# Editing a minibinder against a bacterial carboxymuconolactone decarboxylase-like domain-containing protein

Target: MKYILKPLQEPFSELASAIFAKYPKGKDGYIIQLFRVFANSDRFLKGKGVVGLLDKESPLSIREREIVILRVTANLNCEYEWGVHVSAFSKAAELDDKQIAATRLSAPVVDCWTKRDQLLLKSVDDLCSNAQIQLPHYDTFQNTWNLEQQLEIFALCGNYHTVSFIANTTRLDPEDTSAKFPSN

Starting binder: MSKLEWSYEDNLQDLASAFQSYLDTGDGSEFLKAVKETKEALPTFSPDERKRMEEVIENFVDVYNKIEKARQ

Predicted starting complex, target first:
């Protein structure tokens, strides 16, 4: 017997239905594919742990948060989640089209980024590749972000690896409303 | 604290978190409320911040409308 992980369709479990219908949505409410994958486990869906760092209590600016998310998902070739965040949050993050496309480049240092943005991108790449921010730029990282911000950056990197593992492994196509990776 | 006393960044965080909750739950009521309240706060921002926030709101509402249309 093969257990195939995929986005669930209605009918959902009682718990998942309660979570998805928390407020009035009528009979035609759409739930994104990623959360319909989570719904295969009531425990996993109930926790929301993998995406719980996107609330207003975050110590990071929206720009900082989105740079981390876009770079992690780009590094892991996760078009599904990269596209959701580009479409939903690029304006709030003050990212222009050149910067958005640059998150897909192999080297993070390009003219379209501030020095602070470049340091963040490099730090994310080090975390993704080595699980450790490398010297000498780790010293500058410690002077740039406070302790709470540093922990948040690490946690976002980890959480968006988990999201990318799930979305890629289950082979989710981009949502119809989501951006796609730049073509070549 | 009144949203009229919030900084640009506080309003941005509130709006973005409300939109994320909409994406997660499909319920846009808190997002639409956040849009209304942020629009009421626009006069308290600097001219550059006001212009940026107006563009941010327009984009969120556009994506919201696209998702709602896809649901019909």
């Amino acid at each position: 017997m093969k257990y195939i992980l995929k986005p669930l369709q209605e009918p959902f479990s009682e718990l998942a239905s309660a979570i998805f219908a928390k407020y009035p949505k009528g009979k035609d409410g759409y739930i994104i594919q990623l959360f319909r994958v989570f719904a295969n486990s009531d425990r996993f869906l109930k926790g929301k742990g993998v995406v719980g760092l996107l609330d207003k209590e975050s110590p990071l600016s929206i720009r900082e948060r989105e740079i981390v998310i876009l770079r992690v998902t780009a590094n892991l070739n996760c078009e599904y989640e990269w596209g959701v965040h580009v479409s939903a949050f690029s304006k709030a993050a003050e990212l222009d089209d050149k910067q958005i496309a640059a998150t897909r480049l192999s080297a993070p240092v390009v003219d379209c980024w501030t020095k602070r943005d470049q340091l963040l991108l490099k730090s994310v790449d080090d975390l993704c590749s080595n699980a450790q921010i490398q010297l000498p730029h780790y010293d500058t990282f410690q002077n740039t972000w406070n302790l709470e911000q540093q922990l948040e950056i690490f946690a976002l990197c980890g959480n968006y690896h988990t999201v990318s593992f799930i979305a890629n492994t289950t082979r989710l196509d981009p949502e119809d409303t989501s951006a796609k990776f730049p073509s070549n | 604290m009144s949203k009229l006393e919030w900084s640009y960044e506080d309003n941005l965080q509130d709006l973005a978190s409300a939109f994320q909750s909409y994406l997660d739950t499909g319920d846009g009521s808190e997002f639409l409320k956040a849009v209304k309240e942020t629009k009421e706060a626009l006069p308290t921002f600097s001219p550059d911040e006001r212009k940026r926030m107006e563009e941010v709101i327009e984009n969120f509402v556009d994506v919201y409308n696209k998702i709602e249309k896809a649901r019909q």

All structures here, and all verdicts on binding, are computed rather than measured.

## M1Q, E5D and F19M

Binder F19 rests against target A88 and F89, while M1 and E5 make no steady contact. How does predicted binding compare with that of the template, the best design so far?

It is about the same, so the template stays. M19 retains target F89 but lets go of A88, suggesting that a flexible nonpolar chain can serve here.

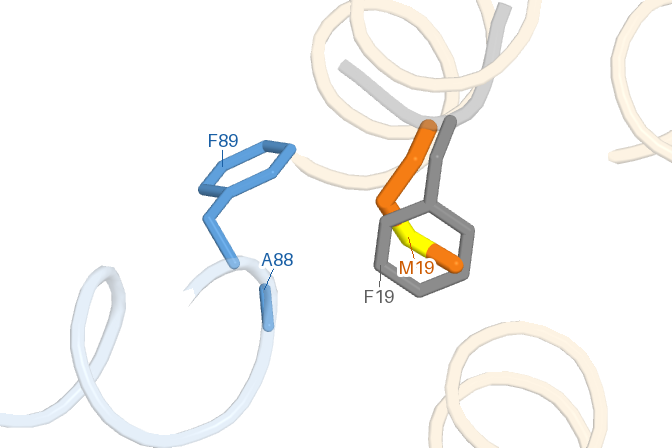
F19M beside target A88 and F89, with the old side chain gray, the new one orange and target residues blue. The close-ups each come from a single predicted structure, whose polar contacts are dashed; the description keeps to bonds found in a majority of the models.

## M1Q, V63Y and A70L

Binder V63 only grazes target S87; M1 and A70 have no steady partner. Is this variant predicted to bind more strongly?

Yes, and it becomes the template. Y63 lies against target S87, A88 and T177 and hydrogen-bonds to T177 and S178, while L70 reaches target Y30 and T177. Q1 stays free, so the larger helix 3 side chains probably help by covering unused surface.

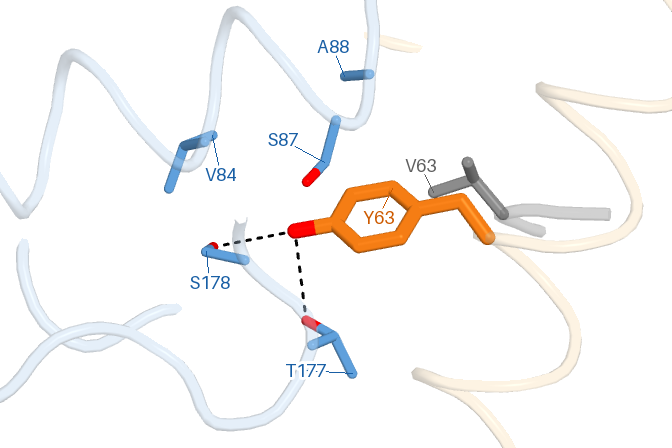
V63Y with target V84, S87, A88, T177 and S178.

## D10E, D24E and E54K

Binder D24 touches target F35, while D10 and E54 lack steady contacts. What is the predicted effect on binding?

Positive, and all three edits enter the template. E24 still meets target F35, the other two remain free, and binder Q20 loses target F89. These contacts do not explain the gain.

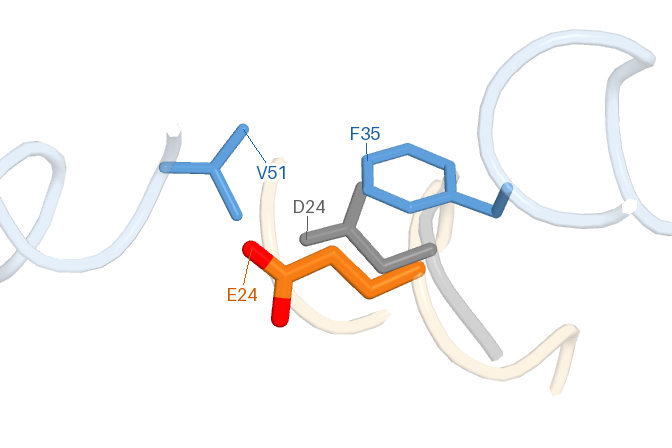
D24E with target F35 and V51.

## F60W and R71H

Binder F60 sits against target F89 and A92. R71 hydrogen-bonds to target Y23 and lies along Y23, G29 and Y30. Are these edits likely to strengthen binding?

No, the prediction is far weaker. W60 adds a hydrogen bond to the target's A88 backbone, but H71 keeps only Y30, and binder D14 loses its salt bridge to target K56. Histidine may be too short, or tryptophan's bulk may displace helix 1.

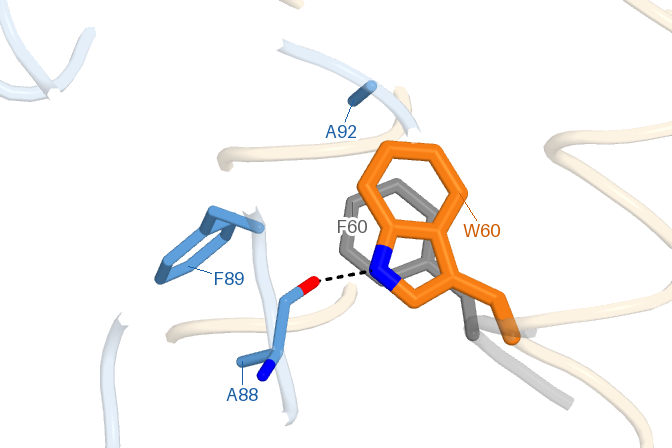
F60W with target A88, F89 and A92.

## T25W, N59A and I67A

Binder T25 shares a backbone hydrogen bond with target A21. N59 bonds to the target's S87 backbone and touches K91, while I67 brushes target Y30 and T177. Is the modelled variant stronger or weaker than the template?

Much weaker. W25 meets target I19 and F20, but the bonds to A21 and S87 vanish, which may outweigh the added nonpolar contact. A67 changes little.

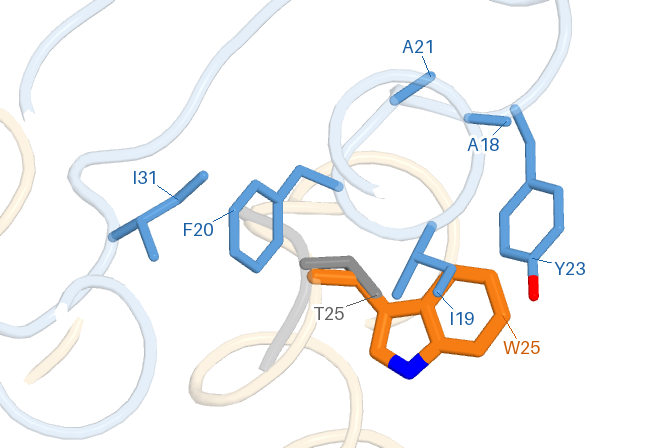
T25W with target I19, F20, A21 and their neighbours.

## E9Y, F60M and L70Y

Binder E9 skims target S61 and I62, F60 contacts target F89 and A92, and L70 leans on target Y30. What is the predicted consequence for binding?

Reduced binding. Y9 finds no partner, M60 loses target A92, and Y70 trades target Y30 for D176 and T177. Binder Q13 also loses its bond to the target's L60 backbone. Methionine may fill position 60 less well than a flat ring.

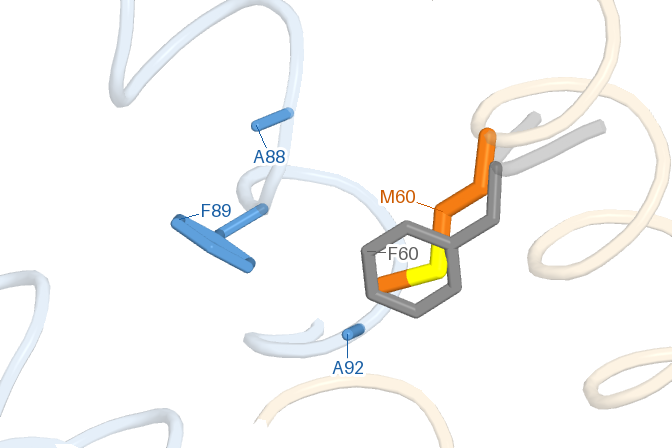
F60M with target A88, F89 and A92.

## D14E, Q20D and E24I

In helix 1, binder D14 forms a salt bridge with target K56, Q20 touches target L54, and E24 meets target F35. Does the model make this a stronger binder?

No, a far weaker one. E14 and I24 keep their partners, and D20 adds target F89 and a salt bridge to R65. Holding a charge beside nonpolar L54 and F89 may cost more than that bridge repays.

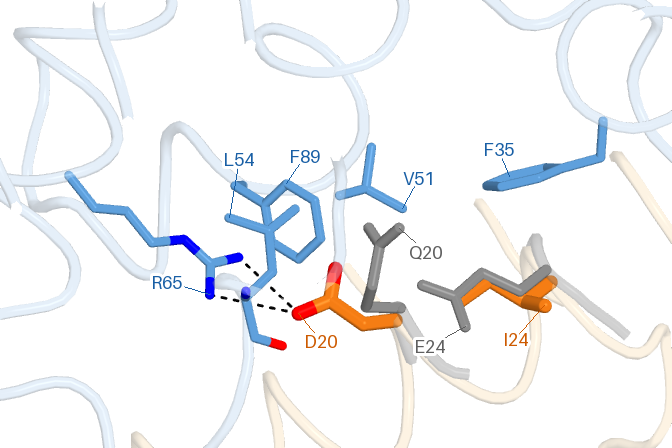
E24I and Q20D with target F35, V51, L54, R65 and F89.

## S17V, Q20V and N59H

Binder S17 adjoins target D55 and K56, Q20 meets target L54, and N59 bonds to the target's S87 backbone. Which way does predicted binding move?

Sharply down. All those contacts survive, and V20 adds target F89, but binder L23, T25 and R71 lose contacts. The cause is unclear, though valine's poor fit to helices could unsettle helix 1.

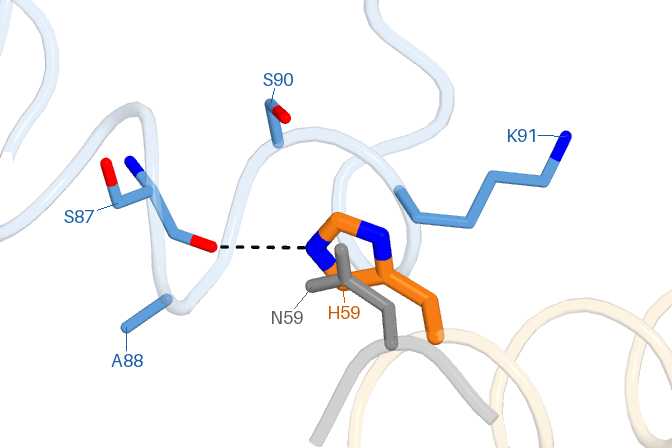
N59H with target S87, A88, S90 and K91.

## L12Q and R71Y

Binder L12 nestles against target I62 and A92, and R71 spans target Y23, G29 and Y30. Should we expect stronger binding?

No, it is predicted to fall steeply. Q12 gains a bond to the target's A92 backbone but brings a polar group into a nonpolar patch. Y71 retains only target Y30, suggesting that a ring cannot replace arginine's reach.

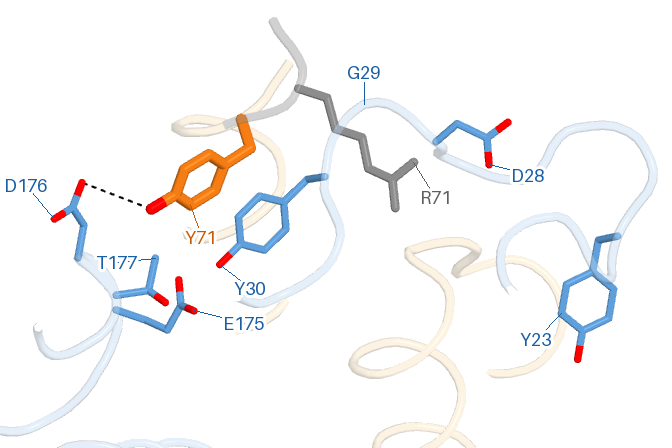
R71Y with target Y23, G29, Y30 and surrounding loop residues.

## Y8K, L23F and R71K

Binder Y8 grazes target E94, L23 touches target F89, and R71 hydrogen-bonds to target Y23. Does the prediction place this variant above or below the template?

Far below. K8 forms a salt bridge with target E94 and F23 shifts to target I32 and V84, but K71 loses Y23, and binder L12 and A16 leave target I62. Positive charge alone seems insufficient at position 71.

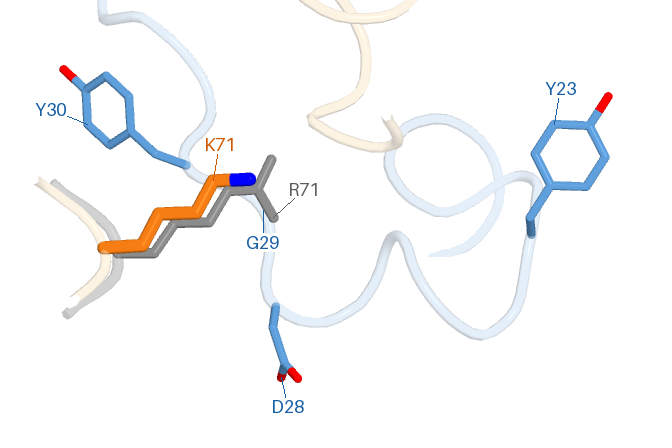
R71K with target Y23, D28, G29 and Y30.

## Q20R, D27N and L70F

Binder Q20, D27 and L70 touch target L54, A21 and Y30, respectively. What happens to computed binding?

It drops greatly. R20 forms a salt bridge with target E81, N27 moves to target P24, and F70 swaps target Y30 for D176 and T177. Binder S17 and T25 lose their earlier contacts, so the bulkier residues may be shifting the binder.

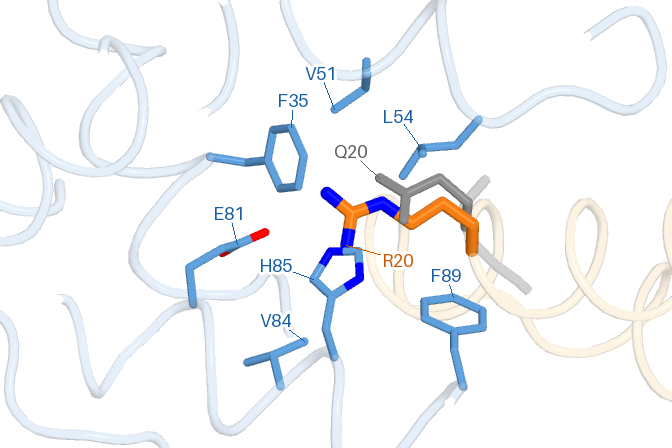
Q20R with target L54, E81, F89 and nearby residues.

## E9R and R52E

Binder E9 lightly touches target S61 and I62, while R52 forms a salt bridge with target E94. Is a stronger binder predicted?

No, a much weaker one. R9 only skims target L60 and S61, and E52 only grazes target K91. The reversal at 52 removes the bridge and probably repels E94.

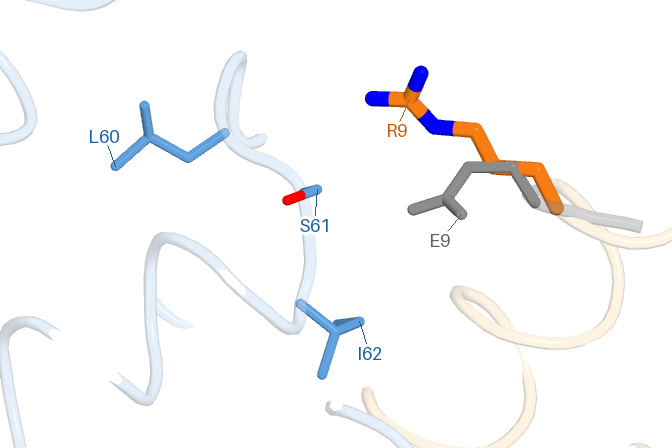
E9R with target L60, S61 and I62.

## Q13L, V56D and F60M

Binder Q13 bonds to the target's L60 backbone and touches K56 and I62. V56 rests on target K91 and A92, and F60 on F89 and A92. What is the predicted effect, in brief?

Strongly negative, and the model cannot place the binder reliably. Leucine cannot supply glutamine's side-chain hydrogen bond, and aspartate brings charge against nonpolar A92; either could contribute, as could M60.

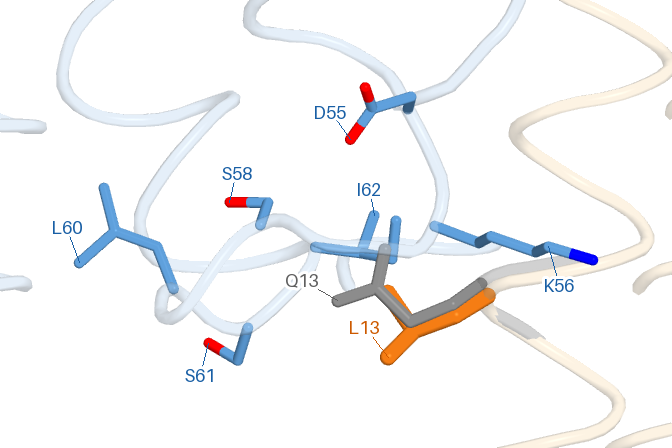
Q13L with target K56, L60, I62 and their neighbours.

## R52V and Q72D

Binder R52 pairs with target E94, and the terminal Q72 brushes target K27. Is binding likely to improve?

No, it is predicted to weaken greatly. V52 touches target E94 without a salt bridge, and D72 still only brushes K27. As with R52E, losing the charge pair is a plausible cause.

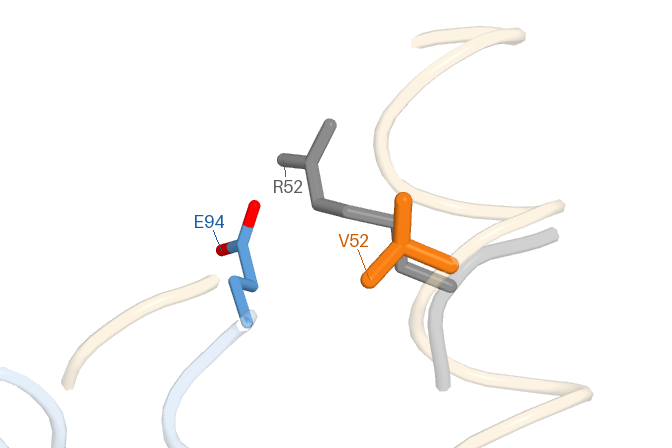
R52V with target E94.

## L12M, E24K and L70V

Binder L12 contacts target I62 and A92, E24 meets target F35, and L70 touches target Y30. Which describes the modelled variant better, stronger or weaker?

Weaker, by a wide margin. K24 keeps target F35, but M12 loses I62 and V70 exchanges Y30 for T177. Leucine's shape may matter at both sites, beyond its being nonpolar.

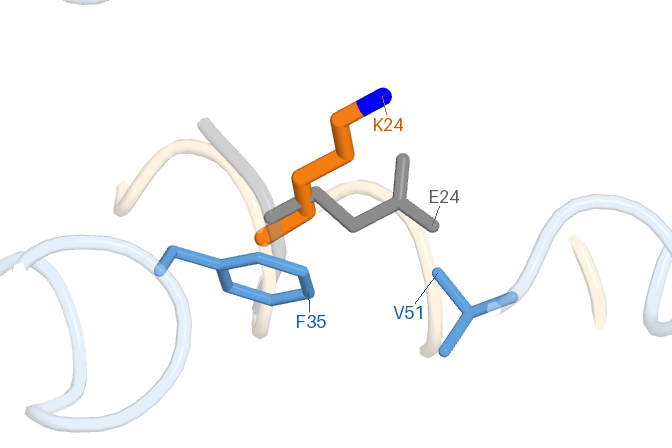
E24K with target F35 and V51.

## L12Y and S17D

Binder L12 fits against target I62 and A92, and S17 lies beside target D55 and K56. How does binding fare in the prediction?

It is greatly reduced, and no dependable bound arrangement emerges. Tyrosine may be too large for leucine's site, and D17 may repel target D55.

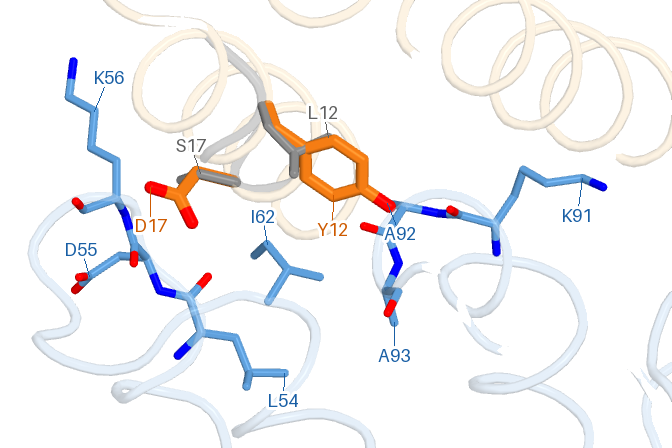
L12Y and S17D, overlaid on the template's pose, with target D55, K56, I62, A92 and neighbours.

## S29T and P47G

Binder S29 in helix 2 and P47 in helix 3 have no steady target contact. Is this variant a stronger binder in the model?

Yes, and it becomes the template. Neither new residue engages the target, so contacts offer no explanation; an effect on the binder's own fold is possible.

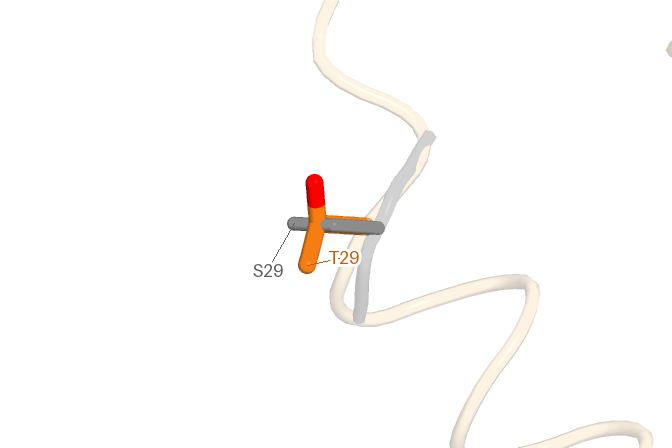
S29T, with no target residue near enough to draw.

## Y63L, K66N and L70K

Binder Y63 covers target S87, A88 and T177 and hydrogen-bonds to T177. K66 also touches target T177, and L70 meets Y30 and T177. What effect is predicted?

Negative. L63 keeps its neighbours but not the hydrogen bond, N66 only grazes target T177, and binder R71 loses its bond to target Y23. A new salt bridge from K70 to target D176 apparently cannot compensate.

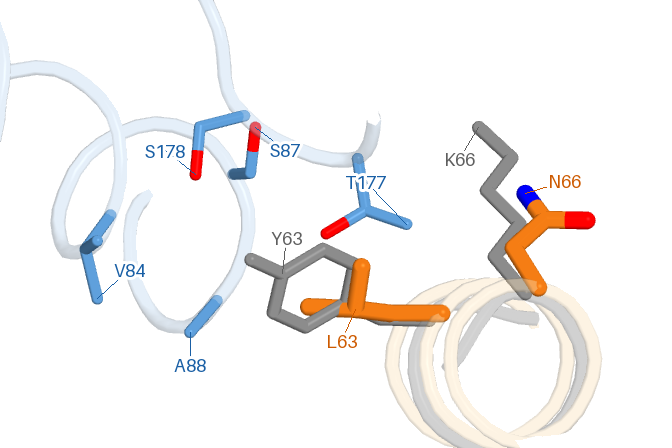
Y63L and K66N with target V84, S87, A88, T177 and S178.

## What this target wants

The best design carries M1Q, D10E, D24E, S29T, P47G, E54K, V63Y and A70L. It is predicted to bind far better than the start, with a confidently modelled interface.

Final binder: QSKLEWSYEENLQDLASAFQSYLETGDGTEFLKAVKETKEALPTFSGDERKRMKEVIENFVDYYNKIEKLRQ

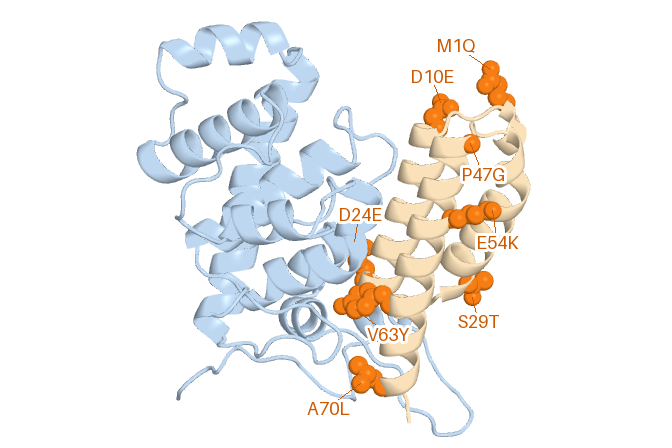
The final complex, with target pale blue, binder pale orange and side chains that differ from the start as orange spheres.

Because edits came in groups, preferences at single positions are inferences. The predictions favor a nonpolar centre: binder L12, A16, F19, V56 and F60 against target I62, A88, F89 and A92, with methionine apparently tolerated at 19. They also favor a large, hydrogen-bonding side chain such as tyrosine at 63, reaching target T177, and leucine at 70 against target Y30.

Around these, they favor keeping the binder's polar anchors: Q13 and N59 for the target's L60 and S87 backbones, D14 for target K56, R52 for target E94, and R71 for target Y23. Small S17 and neutral Q20 appear to suit the target's L54–K56 loop.

They argue against removing those anchors, placing charge at binder 17, 20 or 56, and putting larger rings at 12, 60 or 70. A new salt bridge or hydrogen bond often accompanies weaker predicted binding, so judge each edit across the whole interface.